# Side-chain substitutions in a minibinder against a type III secretion system chaperone

The target is a type III secretion system chaperone from Roseobacteraceae.

Target sequence: MTFNDTLTMLIRAFDLTQAEALDSGEMVYSFGGDQPFGAMAFPNDTLRLHVPLAVEASEELALSRLLEANCLGVETGSARIAQNPDGAGLAMIDFIVLDGLDVDQLQLRIIDLLLYADFWDTQGAEILWQGAPVMPDFSDMTTIRV

Starting binder: DFEFLIALLEELFSDSPDPKDRKMIRTFFDEMFDDIRKYMKDFMKKRRKKHDKHHHDSGDDKEDARKFIKQMKKKFRILIYFRIAVERQ

The predicted pose of the binder on its target:
């Protein structure tokens, strides 16, 4: 699957709004109207996904906890959290080898990334500042059966 | 409902320190993660088929999609929270 075929599939599969093409060649999309993510071609038929995070880390303890979260995939799945090189904060990054994947498999990988990134946007500060997540509010979940 | 499921998970964690029970709980979590991933995939596949048949211009359909995605995100956050509790004990 080529990178351009992959971008076409992503737009159709995820009902994405394309926000902009960056000078680097990265394409930025919006998932669900409010979750941005970038996609870029990477060598060896690999798709690089980049999801900016709202959480910040600059202190030694927070950075140590971030390294622990990246270690075994419990908090990050197949992705990792890194500091953007231009000082633009944290992002969740994944590399997906496109060779041998079908559309459904690629969708599941991207869904997984976006769900973990959402977790970090809502619970990441507690992990970095308190060392553990706080139980999410689920009071609204009693109405999810529509 | 999801509220019942959360109550069940809390009971399993508070009463089941045995390594055998922890493995069963992890398997249960993996199944629930897979269910959420499949729900989202199937939802997006249904929307893709609607889009191909020129049903994509409904504002109600877009709002329904946002609500569904928001609810699935909430479920996934709760599962990650409990998965961390299992892996960190």
């Amino acid at each position: 699957m080529t990178f351009n075929d992959t971008l076409t599939m992503l737009i159709r599969a995820f009902d994405l709004t394309q926000a902009e093409a960056l000078d680097s060649g990265e394409m930025v999309y919006s998932f669900g109207g409010d979750q941005p993510f970038g996609a870029m071609a990477f060598p060896n038929d690999t798709l690089r996904l980049h999801v900016p995070l709202a959480v910040e880390a600059s202190e030694e303890l927070a950075l140590s906890r971030l390294l622990e979260a990246n270690c075994l995939g419990v908090e990050t799945g197949s992705a990792r959290i890194a500091q953007n090189p231009d000082g633009a904060g944290l992002a969740m990054i994944d590399f997906i080898v496109l060779d041998g994947l079908d559309v459904d498999q690629l969708q599941l990988r991207i869904i997984d990334l976006l769900l973990y990134a959402d977790f970090w946007d809502t619970q990441g500060a507690e992990i970095l500042w308190q060392g553990a997540p706080v139980m999410p509010d689920f009071s609204d979940m009693t109405t999810i059966r529509v | 409902d999801f509220e019942f499921l959360i109550a069940l998970l809390e009971e399993l964690f508070s009463d089941s320190p045995d390594p055998k029970d922890r493995k069963m709980i992890r398997t249960f979590f993996d199944e629930m993660f897979d269910d959420i991933r499949k729900y989202m995939k199937d939802f997006m596949k249904k929307r893709r088929k609607k889009h191909d048949k020129h049903h994509h211009d409904s504002g109600d359909d877009k709002e329904d999609a946002r609500k569904f995605i928001k609810q699935m995100k909430k479920k996934f956050r709760i599962l990650i929270y409990f998965r961390i509790a299992v892996e960190r004990q």

All structures and binding effects described here are computed predictions, not experimental measurements.

## 1. Glu3Phe and Phe82Val

Glu3Phe and Phe82Val are predicted to leave binding about as tight as in the starting design, which remains the reference, the best design so far. Binder Glu3 rests against target Thr142, and binder Phe82 against target Met135. Neither replacement keeps a persistent contact, which suggests that these interactions contribute little.

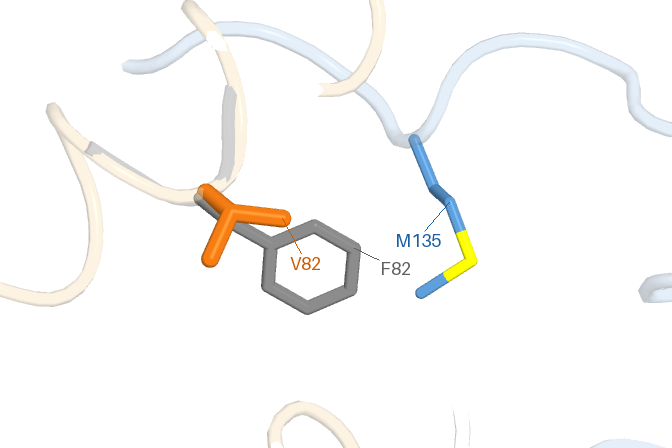
Phe82Val beside target Met135, with the old side chain gray, the new one orange and target residues blue. In every panel, a dashed line is a polar contact in that particular model; a bond that most other predictions lack is treated as absent in the text.

## 2. Ile6Val and Arg37Thr

With Ile6Val and Arg37Thr installed, the binder is predicted to be far inferior. Its Ile6, on the first helix, meets target Phe138, while its Arg37, on the second, forms a salt bridge with target Asp112. Valine shortens one side chain and threonine removes the other's charge. Either could matter, but the variant has no reliable bound structure to distinguish them.

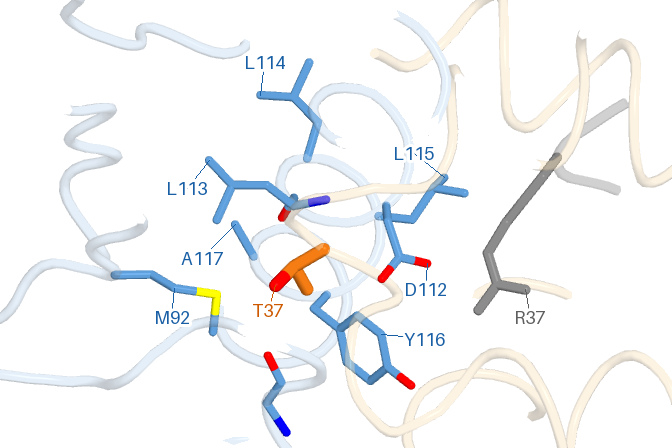
Arg37Thr overlaid on the reference pose, near target Asp112, Leu115 and Tyr116.

## 3. Arg48Lys and Ile84Ser

The computed effect of Arg48Lys and Ile84Ser is a sharp reduction in target engagement. Binder Arg48 lies against target Arg12, and binder Ile84, on the third helix, nestles among target Glu75, Phe119 and Pro133. The variant's placement is uncertain, but putting small, polar serine into a largely nonpolar site seems the more disruptive change.

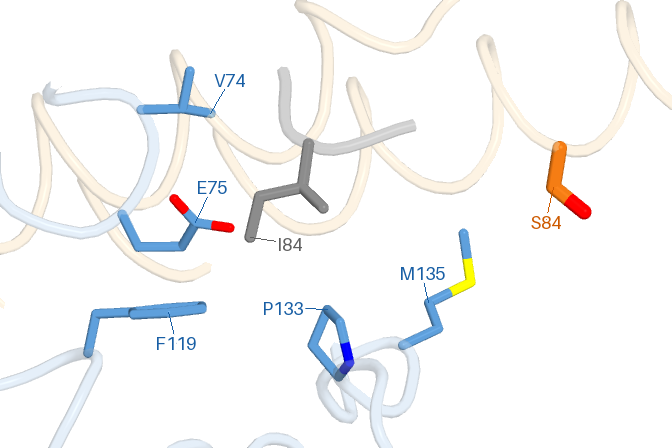
Ile84Ser overlaid on the reference pose, among target Glu75, Phe119 and Pro133.

## 4. Lys74Ala and Glu87Gln

There is reason to expect that Lys74Ala and Glu87Gln leave binding about the same, and neither is retained. Binder Ala74 gives up lysine's salt bridge to target Asp140 and only grazes Met141, while binder Gln87 still meets target Val74. New contacts may compensate: binder Arg83 reaches target Val74, and binder Arg88 reaches target Ala132 and the Gly131 backbone.

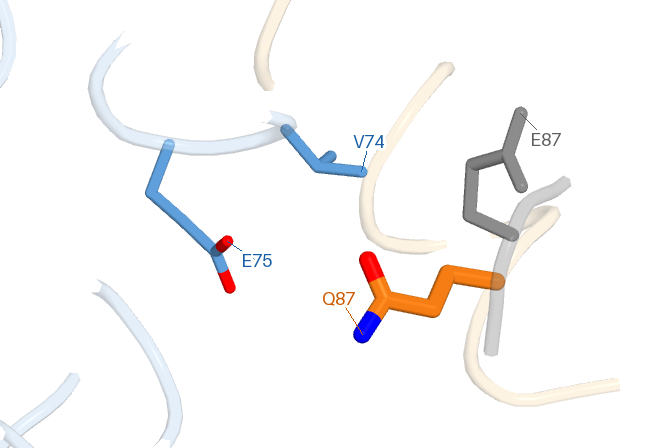
Glu87Gln beside target Val74 and Glu75.

## 5. Phe76Ile and Arg77Tyr

The binder is changed by Phe76Ile and Arg77Tyr. What follows in the prediction is severe impairment, with no dependable binding geometry. Binder Phe76 covers target Leu115 and Tyr116, while binder Arg77 pairs with target Asp118 and lies along Phe119 and Thr122. Losing the first position's ring, the second's charge, or both may be responsible.

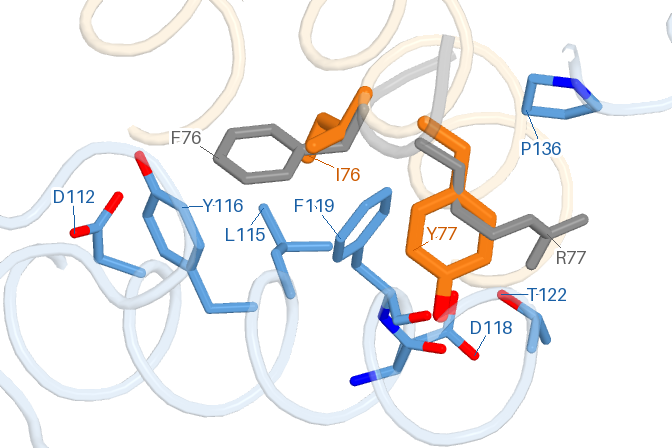
Phe76Ile and Arg77Tyr overlaid on the reference pose, near target Leu115, Tyr116 and Asp118.

## 6. Arg37Ile and Lys41Asn

Arg37Ile and Lys41Asn appear highly detrimental to predicted binding. Isoleucine cannot reproduce the salt bridge to target Asp112, and asparagine is shorter than the lysine that reaches target Asp104 and Leu108. The new contacts are unresolved, but removing positive charge opposite an acidic surface is a plausible cause.

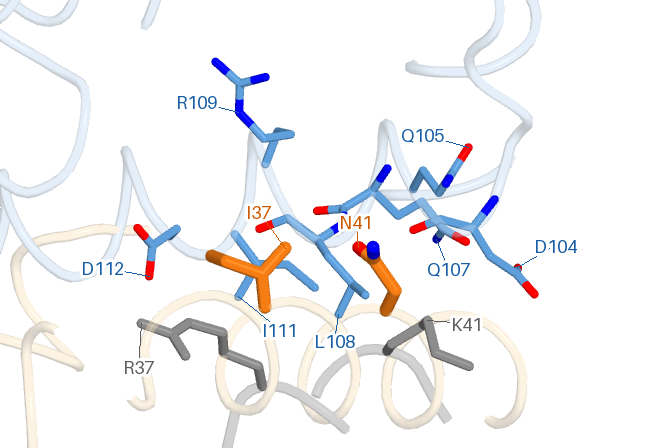
Arg37Ile and Lys41Asn overlaid on the reference pose, facing target Asp104, Leu108 and Asp112.

## 7. Asp52Glu and Arg88His

Asp52Glu and Arg88His likely make the modelled complex neither tighter nor looser, so the reference stands. Binder residue 52 goes from a salt bridge with target Arg12 to a glancing contact, and binder residue 88 trades its salt bridge with target Glu75 for a hydrogen bond. Neither ion pair seems essential.

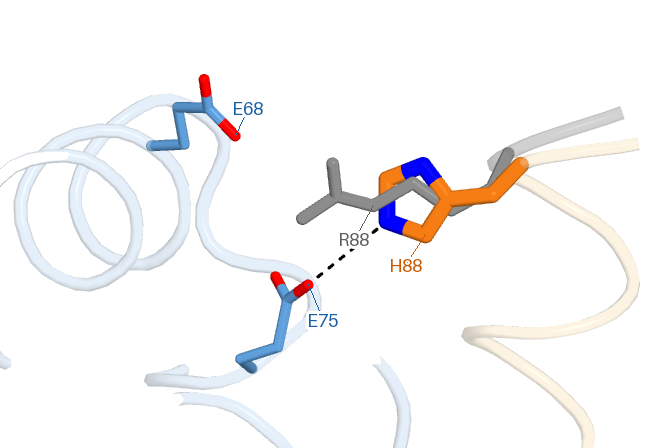
Arg88His near target Glu68 and Glu75.

## 8. Met44Lys and Glu87Gln

With Met44Lys and Glu87Gln installed, a much poorer binder is predicted. Binder Met44 sits among target Phe14, Phe31 and Ile111, whereas lysine finds no lasting partner. The salt bridge from binder Asp52 to target Arg12 also disappears. Because binder Gln87 still touches target Val74 and is tolerated in variant 4, suspicion falls on the charge introduced at a hydrophobic patch.

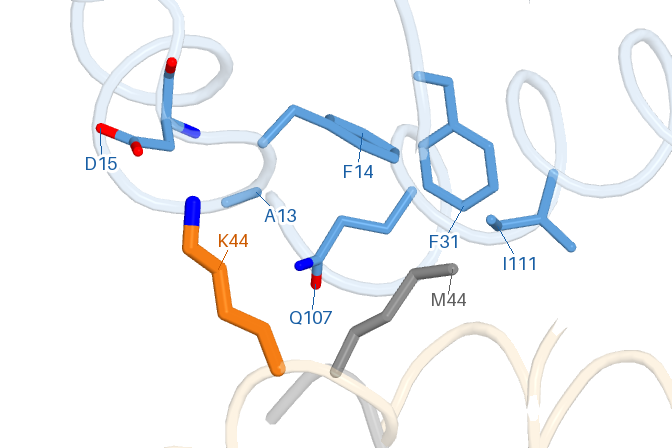
Met44Lys near target Phe14, Phe31 and Ile111.

## 9. Ile69Ser and Glu87Lys

The predicted effect of Ile69Ser and Glu87Lys is greatly reduced engagement, without a well-defined complex. In the reference, binder Ile69 contacts target Phe31 and binder Glu87 contacts target Val74. Serine removes hydrophobic surface and lysine reverses a charge, and their effects cannot be separated here.

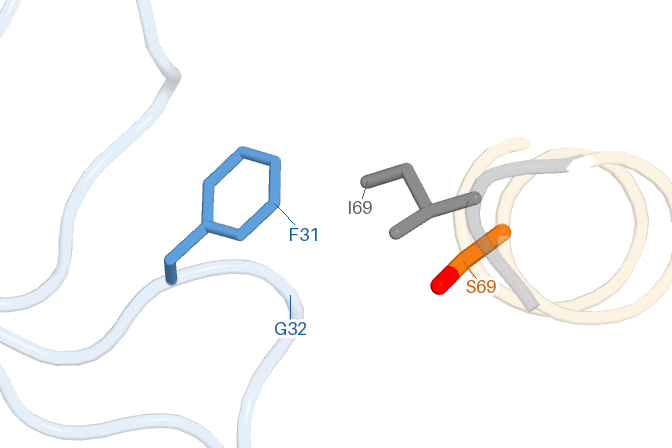
Ile69Ser overlaid on the reference pose, beside target Phe31 and Gly32.

## 10. Arg48His and Lys74Leu

There is reason to expect that Arg48His and Lys74Leu make binding stronger, and this variant becomes the reference. Binder His48 stays against target Arg12 and adds a hydrogen bond to its backbone. Binder Leu74 surrenders the salt bridge to target Asp140 but engages Phe138 as well as Met141.

Elsewhere, binder Arg83 gains target Val74, while binder Met44 and Asp52 lose their interactions with target Ile111 and Arg12, respectively. Better hydrophobic packing by leucine and relief of repulsion between two arginines could both contribute.

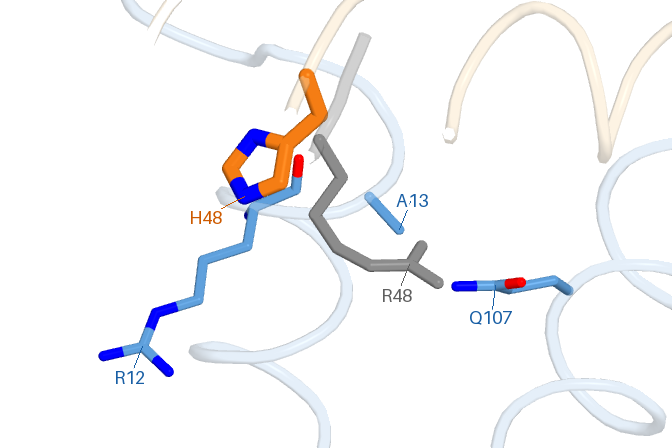
Arg48His near target Arg12, Ala13 and Gln107.

## 11. Lys41Ala and Met44Tyr

The new reference is changed by Lys41Ala and Met44Tyr. A large loss of predicted binding follows. Binder Lys41 spans target Asp104, Gln107 and Leu108, and binder Met44 touches target Phe31. Alanine lacks lysine's reach and charge, while tyrosine needs more room than methionine. Without a trustworthy structure, either explanation remains open.

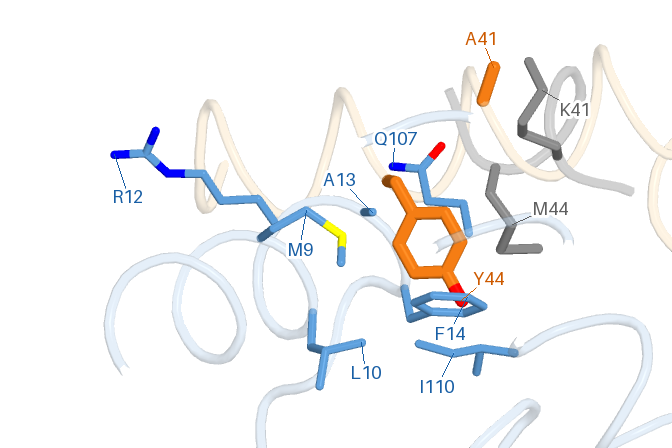
Lys41Ala and Met44Tyr overlaid on the reference pose, near target Phe14, Gln107 and Ile110.

## 12. Phe2Tyr and Tyr81Asn

Phe2Tyr and Tyr81Asn appear very damaging to computed binding, leaving the binder's position uncertain. Its Phe2 meets target Phe138 and Met141, and its Tyr81 lies along the target loop from Pro133 to Pro136. Asparagine probably cannot replace that broad aromatic surface, although the hydroxyl added at binder position 2 may also carry a cost.

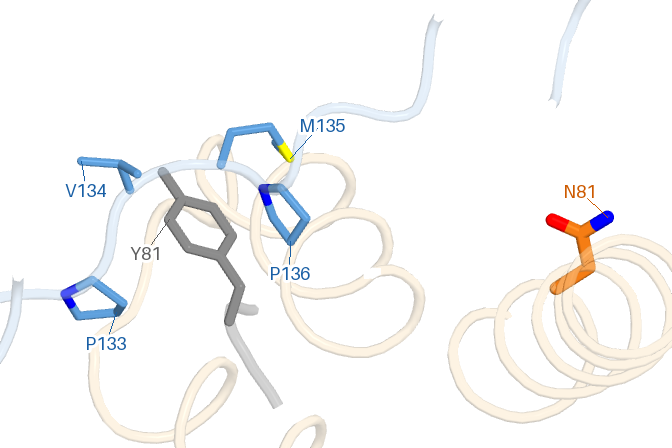
Tyr81Asn overlaid on the reference pose, along target Pro133 to Pro136.

## 13. Phe2Trp and Phe82Ile

Phe2Trp and Phe82Ile are predicted to make a looser binder than the reference. Binder Trp2 keeps target Met141 but loses Phe138, and binder Ile82 no longer holds against target Met135. Both replacements are hydrophobic, so shape seems to matter along this target loop.

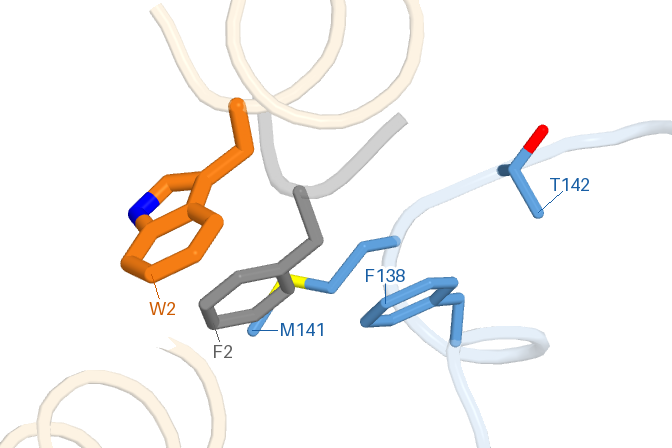
Phe2Trp near target Phe138, Met141 and Thr142.

## 14. Lys41Glu and Gln71Trp

With Lys41Glu and Gln71Trp installed, the binder is expected to prove far inferior. No convincing arrangement emerges, but glutamate would bring negative charge to where lysine meets target Asp104, Gln107 and Leu108, suggesting repulsion. Binder Gln71 only brushes target Met141, though a bulky tryptophan there could also interfere.

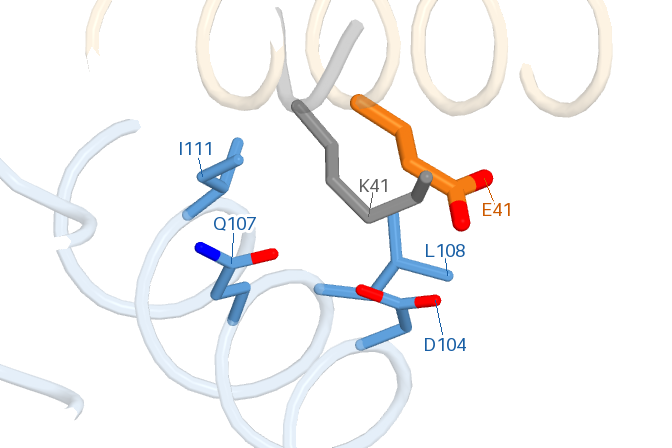
Lys41Glu facing target Asp104, Gln107 and Leu108.

## 15. Ile69Val and Tyr81His

The modelled effect of Ile69Val and Tyr81His is a steep fall in engagement, with the new contacts undetermined. Valine offers less surface to target Phe31, and histidine presents a smaller, more polar ring to target Pro133 through Pro136. At least one of these sites seems sensitive even to a modest change.

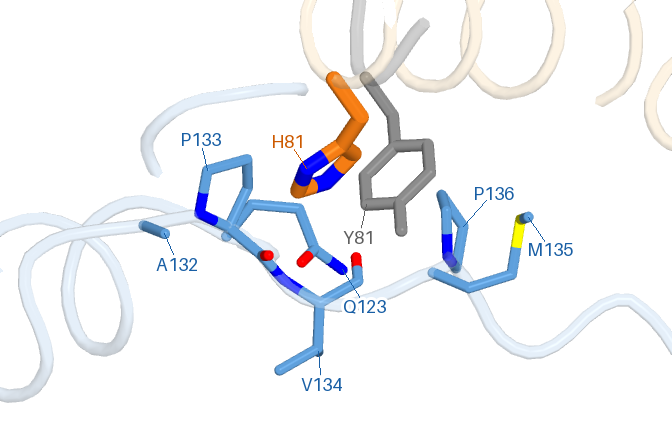
Tyr81His overlaid on the reference pose, along target Pro133 to Pro136.

## 16. Arg37Lys and Met44Tyr

There is reason to expect stronger binding from Arg37Lys and Met44Tyr, and both enter the reference. Binder Lys37 preserves the salt bridge to target Asp112 and the contact with Ile111. Where methionine touches only target Phe31, binder Tyr44 also reaches target Ile111 and hydrogen-bonds to Asp34. Binder His48 shifts its packing from target Arg12 to Asp15, while binder Met40 loses target Phe31 and binder Arg47 loses its salt bridge to target Asp15.

The tyrosine's added contacts may explain the gain, although neither substitution is tested alone. Its acceptance here points to Lys41Ala as the likelier liability in variant 11.

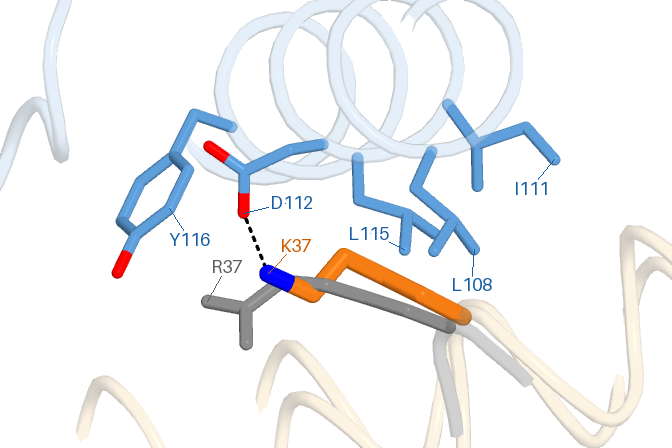
Arg37Lys near target Ile111 and Asp112.

## 17. Lys37Leu and Arg77Pro

The binder is changed by Lys37Leu and Arg77Pro. Predicted binding is profoundly impaired, and no credible complex results. The substitutions remove the charges that pair with target Asp112 and Asp118. Proline may also distort the binder's third helix and forfeit arginine's packing against target Phe119, Thr122 and Pro136.

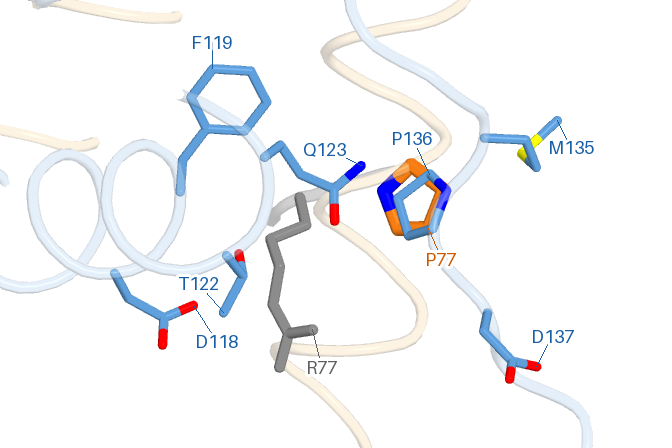
Arg77Pro overlaid on the reference pose, near target Asp118, Phe119 and Thr122.

## 18. His48Arg and Glu87Lys

His48Arg and Glu87Lys appear strongly detrimental to modelled binding. In the reference, binder His48 touches target Asp15 and binder Glu87 touches target Val74. These contacts do not explain so large a loss, and the variant cannot be placed reliably. Glu87Lys also occurs in variant 9, which casts suspicion on the charge reversal without isolating it.

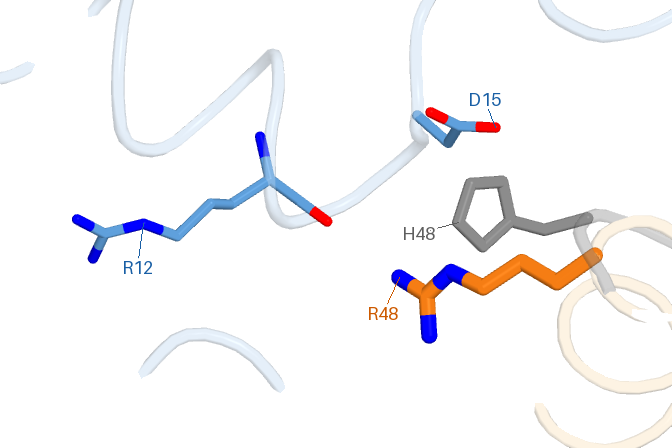
His48Arg overlaid on the reference pose, near target Arg12 and Asp15.

## 19. Lys41Ala and Glu87Lys

Lys41Ala and Glu87Lys are predicted to make a far looser binder, with no settled orientation. Alanine removes the long side chain facing target Asp104, Gln107 and Leu108, and lysine again reverses the charge beside target Val74. Both substitutions accompany earlier losses, so either or both may be responsible.

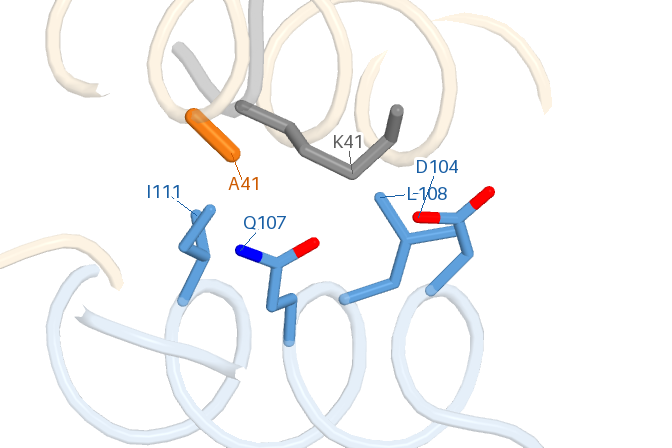
Lys41Ala overlaid on the reference pose, facing target Asp104, Gln107 and Leu108.

## The final design and the target's preferences

Variant 16 is the best overall and is predicted to bind far better than the starting design. It carries Arg37Lys, Met44Tyr, Arg48His and Lys74Leu.

Final binder: DFEFLIALLEELFSDSPDPKDRKMIRTFFDEMFDDIKKYMKDFYKKRHKKHDKHHHDSGDDKEDARKFIKQMKLKFRILIYFRIAVERQ

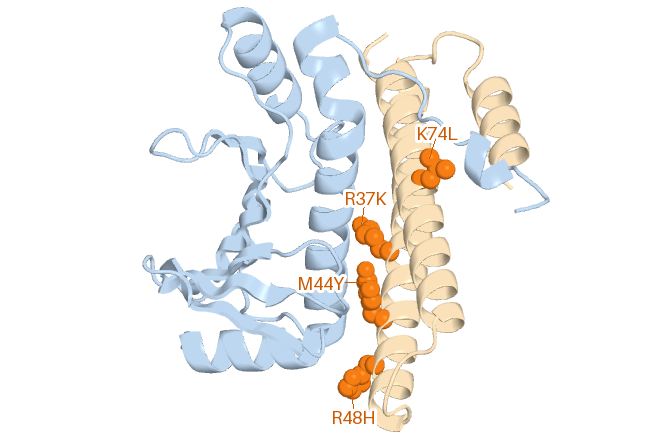
The final complex, with the target pale blue, the binder pale orange and the substituted side chains as orange spheres.

Because substitutions come in pairs, preferences at single positions are inferences. On the binder's second helix, the predictions favor positive side chains at 37 and 41, facing target Asp112 and Asp104. They favor tyrosine at binder position 44, offering a ring to target Phe31 and Ile111 and a hydrogen bond to Asp34, together with histidine at binder position 48.

On the third helix, they favor hydrophobic or aromatic surfaces: binder Leu74 against target Phe138 and Met141, binder Phe76 against target Leu115 and Tyr116, binder Tyr81 along target Pro133 to Pro136, and binder Ile84 against target Phe119 and Pro133. They also support keeping the binder's Phe2, Ile69 and Arg77, the last paired with target Asp118.

The starting salt bridges at binder positions 52, 74 and 88 seem dispensable. The binder changes that the predictions discourage are removing positive charge at 37, 41 or 77, introducing lysine at 44 or 87, and shrinking the side chains at 69, 76, 81 or 84.